Biochemist: The target is prophage minor tail protein Z (GPZ) from Xanthobacteraceae, possibly just one domain: MQIIITPQDKILARFGNRLAMLGAKEAHAVMKSALWRGGNEARTQIKRTLTKQTGIKYGLIDKAIETKFREKPGLLYALEATGDETNLNLFGAVQRKKGVSARPWGVRRVFKGSFFVRGRVYHRLTPKRGPIKPLYGPNIAREMVKDETKALWETAVPPAIMKRVEHEIARRLKG

The starting design is a 76-residue minibinder: HKVKATDYIVHSLRELKKLDPGMSKEELKEAIKERIKGAKEFIEELESEEDPFEALIEVWKNAYERAKKALEEVNQ

The two are predicted to dock like this:
Amino acid sequence: MQIIITPQDKILARFGNRLAMLGAKEAHAVMKSALWRGGNEARTQIKRTLTKQTGIKYGLIDKAIETKFREKPGLLYALEATGDETNLNLFGAVQRKKGVSARPWGVRRVFKGSFFVRGRVYHRLTPKRGPIKPLYGPNIAREMVKDETKALWETAVPPAIMKRVEHEIARRLKG
Amino acid sequence: HKVKATDYIVHSLRELKKLDPGMSKEELKEAIKERIKGAKEFIEELESEEDPFEALIEVWKNAYERAKKALEEVNQ
């Protein structure tokens, strides 16, 4: 799963005259710096949101997300998540009489018929003698494009990048 | 048509129902209430920071309101 940030036509419409005053080389530097710094800030907020959205520890989310930043064939900032399934043992799992209690997606529940095997949480597919199957919680890659994280990308990130462009233009025009 | 408040929560709840297929309507309501509480707590945490990221706070306030509306929709 990827989240991609690229320069938008709205940036050129709003800042085009001031970018032109800088010249092509410095205008590119403005866009590159704004995308890098704005992208890094967005990445931090996405990791924080994913942590709260999923109940997965920040350190695990941090390791699962790779940042890509390049100038060719055009400026691109991308967040790519690849990750294994997360066993319920990562969500405050405690054995109870009726099953394992765990808090995936921030919701505490007792998963009836579940139990620990060597530190991982499993359940039987049937009440008796059926095969056991591990219980997984949220998957970082799937969660990154859903719920609160999706809302963050759709509504908050574009304005934050625009503020960075304005800042970079102002800094360079004063020089 | 407009996107319903439950559209943003439905994924998590669908995944929970897969893990706990016997989840009742009452248990579903409790799950939504717990997510509402979590969103409120996160908003308070964000607002307490020295240099809060206002856009993030607004995203979570909107998520909080959508979750409250989803609870009302489930109650109907």
């Amino acid at each position: 799963m990827q989240i991609i940030i690229t320069p938008q036509d709205k940036i050129l419409a709003r800042f085009g005259n001031r970018l032109a005053m800088l010249g092509a080389k410095e205008a590119h530097a403005v866009m590159k710096s704004a995308l890098w710094r704005g992208g890094n800030e967005a990445r931090t907020q996405i990791k924080r949101t994913l942590t709260k959205q999923t109940g997965i520890k920040y350190g695990l989310i941090d390791k699962a997300i790779e940042t890509k930043f390049r100038e060719k064939p055009g400026l691109l900032y991308a967040l790519e998540a690849t990750g294994d399934e997360t066993n319920l043992n990562l969500f405050g799992a405690v054995q109870r009489k009726k099953g394992v209690s765990a808090r995936p997606w921030g919701v505490r529940r007792v998963f009836k018929g579940s139990f620990f095997v060597r530190g991982r949480v499993y359940h039987r597919l049937t009440p008796k003698r059926g095969p056991i199957k591990p219980l997984y919680g949220p998957n970082i890659a799937r969660e990154m494009v859903k719920d609160e994280t999706k809302a963050l990308w759709e509504t908050a990130v574009p304005p934050a990048i625009m503020k960075r462009v304005e800042h970079e233009i102002a800094r360079r025009l004063k020089g | 048509h407009k996107v319903k408040a439950t559209d943003y929560i439905v994924h998590s709840l669908r995944e929970l129902k897969k893990l706990d297929p016997g989840m009742s309507k009452e248990e579903l309501k409790e799950a939504i209430k717990e997510r509402i509480k979590g969103a409120k707590e996160f908003i308070e945490e964000l607002e307490s920071e020295e240099d809060p990221f206002e856009a993030l706070i607004e995203v979570w306030k909107n998520a909080y309101e959508r979750a409250k509306k989803a609870l009302e929709e489930v109650n109907q």

Where do they meet?

Structural biologist: The binder's first two helices flank a target loop bearing W105 and V107, with R109 and F111 just beyond. Its second and third helices also meet a helical target surface including R48, K52, E148 and L152. Every structure and binding effect here is predicted by computation, not measured.

Biochemist: Take E34L+R66Y. In helix 2, E34 pairs with target R103, hydrogen-bonds to R108's backbone and touches V107. R66, in helix 3, grazes target A151.

Structural biologist: It ranks worse than the start, which remains the incumbent. L34 keeps only the V107 contact, and Y66 finds no steady partner. Losing the carboxylate's polar bonds plausibly hurts, though neither mutation is isolated.

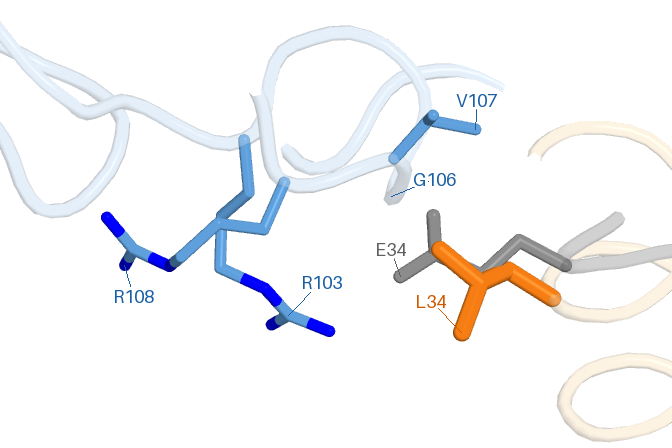
E34L (old side chain gray, new orange) beside target R103, V107 and R108 (blue). Dashes in these pictures mark polar contacts in a single prediction; the text goes by what most predictions agree on, which may be fewer bonds.

Biochemist: What about I9V, in helix 1? I9 has no steady target contact.

Structural biologist: The ranking is about level, so I9 stays. Valine makes no steady contact either, which probably explains the indifference.

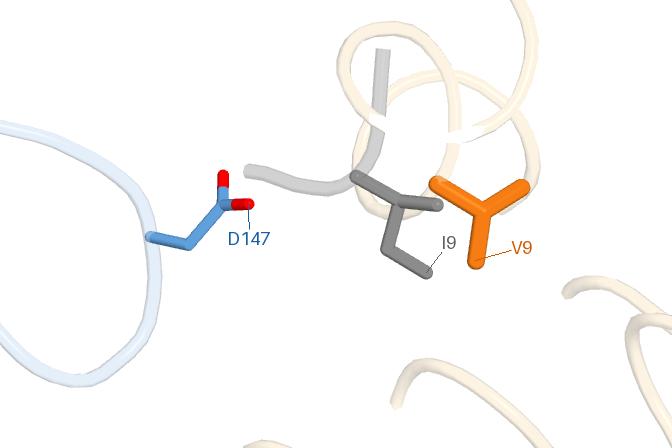
I9V with target D147.

Biochemist: And R35K? This helix 2 arginine hydrogen-bonds to target W105's backbone, rests on V107 and forms a salt bridge with E148.

Structural biologist: That ranks better and becomes the incumbent. Lysine keeps the backbone bond and packing but gives up the salt bridge. Perhaps its smaller cationic tip fits the loop more easily; the contacts alone don't explain the gain.

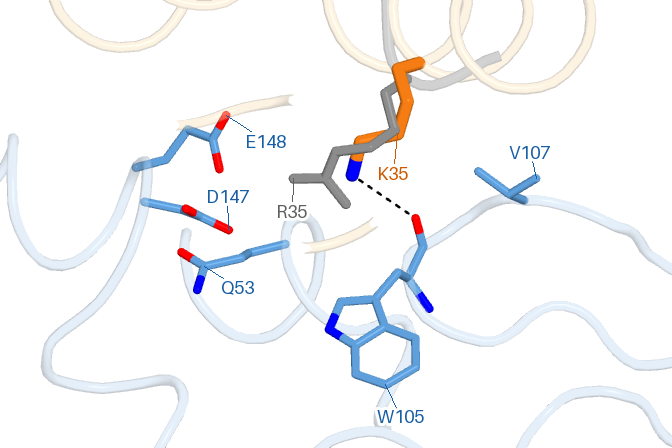
R35K near target W105, V107 and E148.

Biochemist: Y8Q+K35P alters that lysine along with Y8, which lies against target D147 from helix 1.

Structural biologist: The variant ranks worse, and the pose shifts. Q8 reaches target Q53 and E148's backbone, while P35 retains only V107. Proline cannot donate the hydrogen bond and may distort the helix, but Q8 could contribute too.

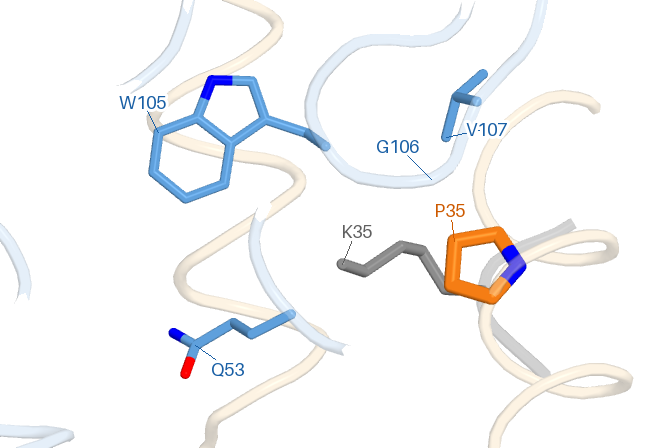
K35P near target Q53, W105 and V107.

Biochemist: How does L16Q+K35Q fare? L16, in helix 1, sits against target W105 and V107, beside K35's loop contacts.

Structural biologist: Far worse. Q16 hydrogen-bonds to the backbone of target P104 and V107, while Q35 loses the bond to W105. The new bonds presumably cannot compensate for removing both a hydrophobic side chain and a positive charge.

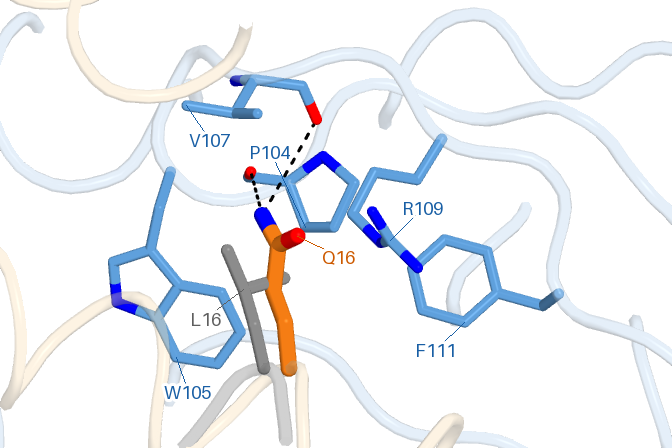
L16Q among target P104, W105 and V107.

Biochemist: Consider E49D+L56M. E49, in the loop before helix 3, pairs with target R48. L56, within that helix, contacts target Q45 and L152.

Structural biologist: This pair ranks better and is carried forward. Both keep their partners, while binder E45 gains a salt bridge to R48 and binder F53 moves from target E41 to A156. A shorter acid and a flexible methionine may seat this end more snugly, though the credit can't be divided.

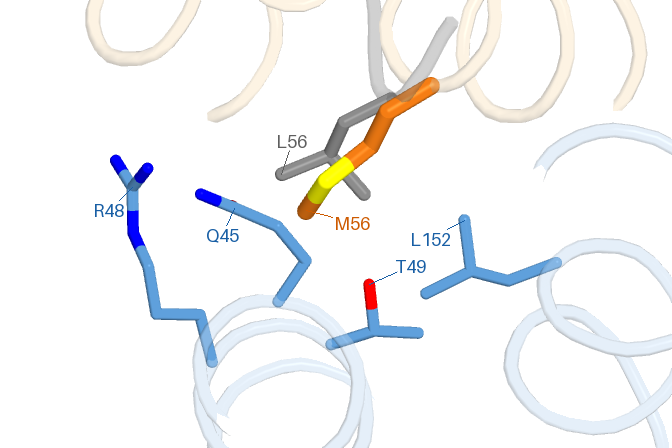
L56M with target Q45, T49 and L152.

Biochemist: And S12V, where a helix 1 serine touches target W105?

Structural biologist: It ranks below the incumbent. Valine still touches W105, but binder L16 loses that contact and binder W60 loses its hydrogen bond to target T49. The branched side chain may crowd a tight spot.

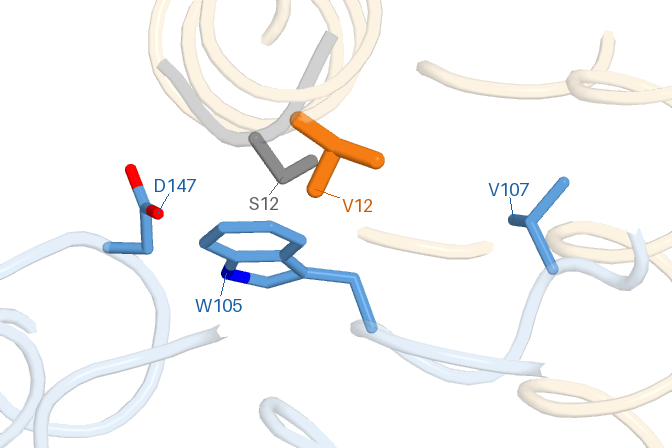
S12V beside target W105, V107 and D147.

Biochemist: F42L+F53M replaces aromatics. F42, in helix 2, covers target R48, T49 and K52; the loop residue F53 meets target Q45, A156 and A160.

Structural biologist: The result ranks worse. L42 reaches only K52, and M53 trades A160 for target E41 and A42. Broad rings may cover these helical surfaces better, although the two effects are entangled.

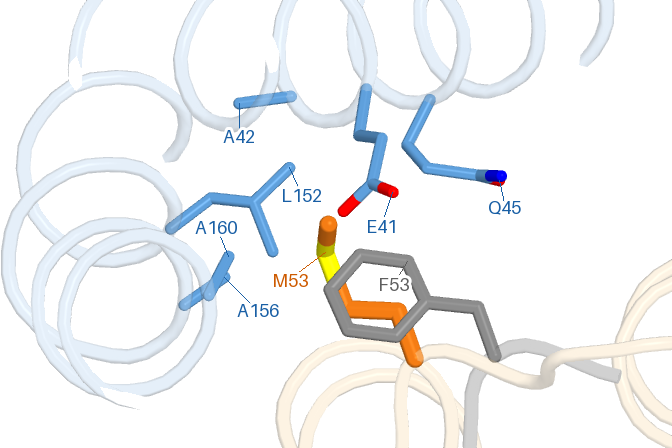
F53M with target E41, A42, Q45, A156 and A160.

Biochemist: What of E27T+D49E? E27, in helix 2, forms a salt bridge with target R109, as D49 does with R48.

Structural biologist: Worse than the incumbent. T27 still touches R109 but has no charge to pair with it, while E49 keeps its bridge. The lost pairing is a likely cost, and the longer acid may be another.

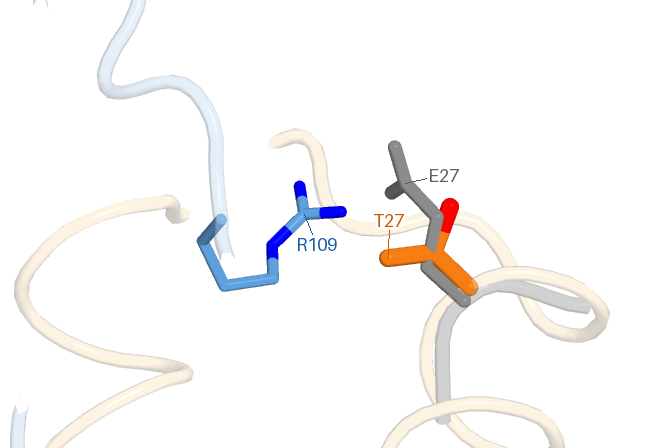
E27T with target R109.

Biochemist: Then H11G+K35E. From helix 1, H11 hydrogen-bonds to target E143 and touches K146 and D147; K35 holds the W105 backbone.

Structural biologist: This ranks far worse, with no reliable pose to read contacts from. Glycine removes the side chain and may loosen the helix, while glutamate would put negative charge near an acidic target patch. Either could be responsible.

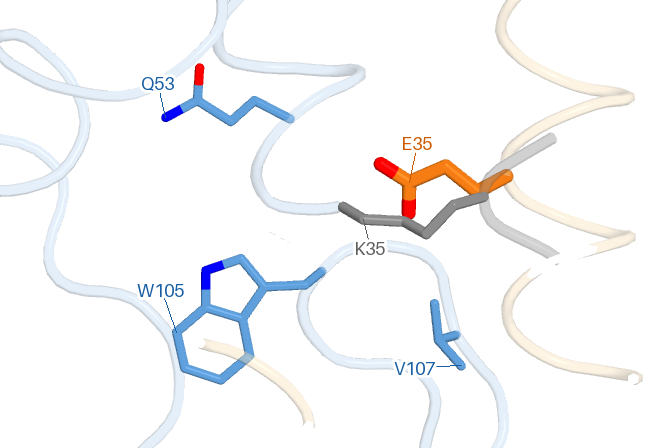
K35E near target Q53, W105 and V107.

Biochemist: How about L46Q? That helix 2 leucine only brushes target R48.

Structural biologist: The ranking gets worse. Glutamine also just brushes R48, but binder E45 loses its salt bridge and binder F53 leaves target A156 and A160. Leucine may help position those neighbors.

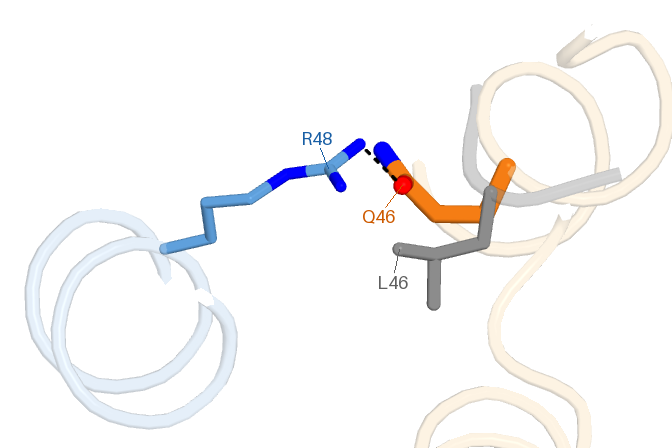
L46Q with target R48.

Biochemist: In E45D+A63H, the old residues are helix 2's E45, paired with target R48, and helix 3's A63, against target E148.

Structural biologist: Together they rank worse. H63 adds a hydrogen bond to E148, but D45 scarcely reaches R48. Aspartate seems too short here, though the histidine's bulk may also matter.

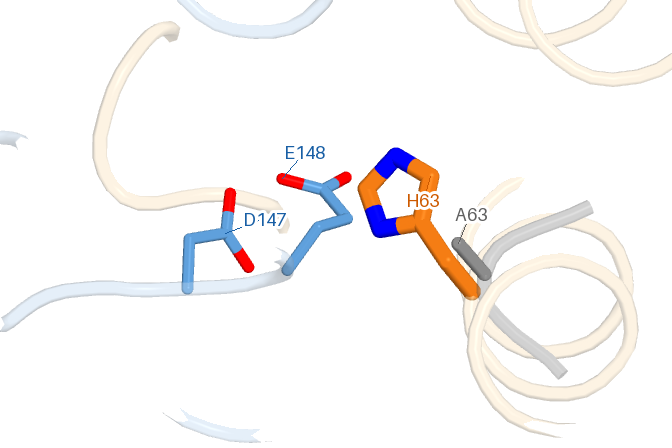
A63H beside target D147 and E148.

Biochemist: D49L changes the loop aspartate that pairs with target R48. What happens?

Structural biologist: It ranks far worse. The binder adopts a different pose, with L49 against target A24 and K25. Leucine cannot form the salt bridge, which suggests that this pairing helps set the orientation.

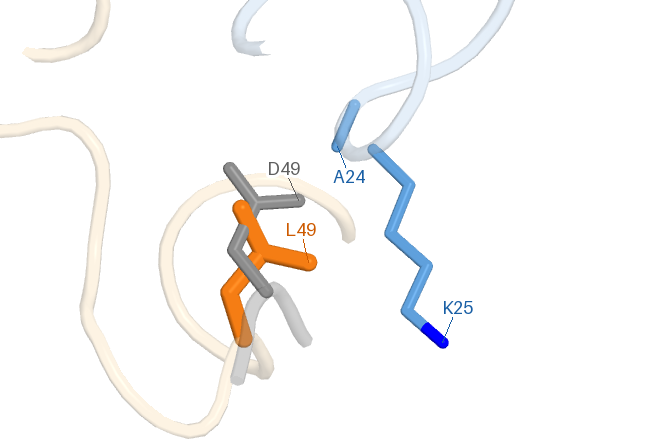
D49L near target A24 and K25, with the earlier binder superimposed on the variant's pose.

Biochemist: And D49Q, at that same partner of R48?

Structural biologist: Far worse again. Q49 hardly contacts R48, and binder F42 and E45 lose their hold on it too. Polarity alone appears insufficient; this position seems to need negative charge.

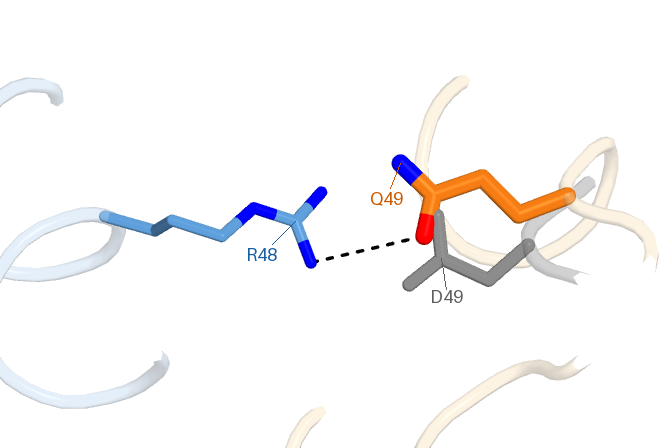
D49Q with target R48.

Biochemist: L28F+V74L involves helices 2 and 3, and neither old residue steadily touches the target.

Structural biologist: It ranks better, giving a new incumbent. Neither replacement makes steady contact, yet binder L16 now reaches target R109 and F111. The larger side chains might adjust the binder's internal packing, but the contacts reveal neither how nor which mutation matters.

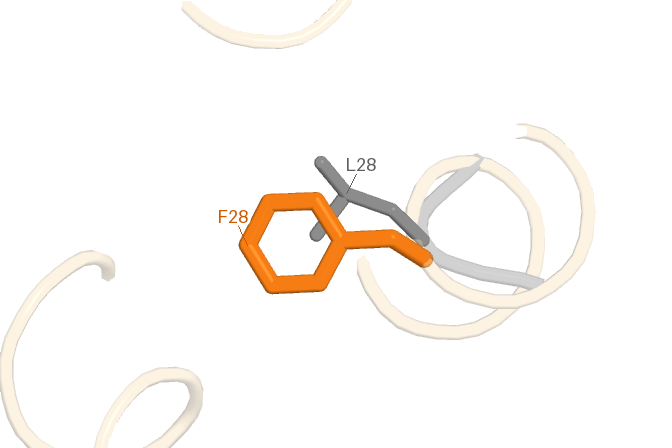
L28F, with no target residue close enough to draw.

Biochemist: What about E15I+A63L? E15, in helix 1, lies on target W105, and A63 on target E148.

Structural biologist: That combination ranks worse. Both replacements keep those partners, but binder L16 and D20 lose target F111, and binder E27 packs less against R109. Bulkier hydrophobic groups may nudge the binder out of place. Both variants enlarging A63 do worse, though each carries another mutation.

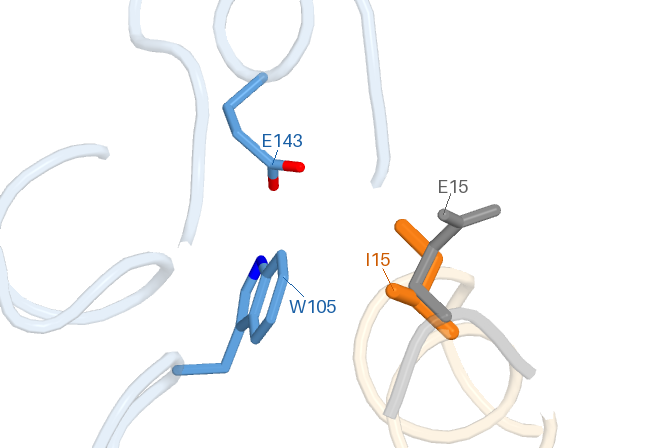
E15I with target W105 and E143.

Biochemist: D49E+M56L restores the starting residues where D49 meets target R48 and M56 meets target Q45 and L152.

Structural biologist: The reversal ranks worse. Those partners remain, but binder L16, V59 and W60 lose target F111, A151 and E148, respectively. This supports the aspartate and methionine as a pair, perhaps through subtle seating effects, without separating them.

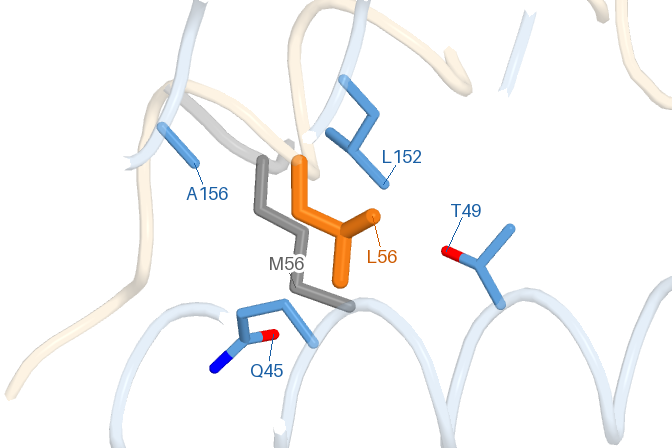
M56L among target Q45, T49, L152 and A156.

Biochemist: Which design comes out best overall?

Structural biologist: The one carrying L28F+R35K+E49D+L56M+V74L. It ranks far better than the start, and its interface is confidently predicted: HKVKATDYIVHSLRELKKLDPGMSKEEFKEAIKEKIKGAKEFIEELESDEDPFEAMIEVWKNAYERAKKALEELNQ

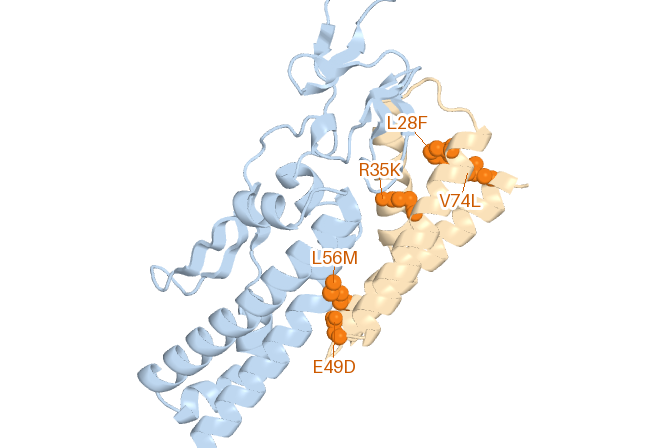
The final complex, with the target pale blue, the binder pale orange and side chains differing from the start as orange spheres.

Biochemist: So what does this target want from a binder?

Structural biologist: The predictions favor acids facing its arginines: binder D49 and E45 at R48, D20 and E27 at R109, and E34 at R103. Position 49 gives the clearest evidence, since several other preferences rest on paired mutations. Against the target's W105 and V107 loop, they favor lysine at binder position 35, a small serine at 12 and a hydrophobic leucine at 16, with H11 bonding to target E143 nearby.

On the target's helices, the favored design places aromatic F42, F53 and W60, flexible M56 and small A63. Binder L46 and the F28 and L74 pair appear to help indirectly. Avoid neutral replacements at 49, branching at 12 and glutamine at 46, and be wary of losing the positive charge at 35 or adding bulk at 63.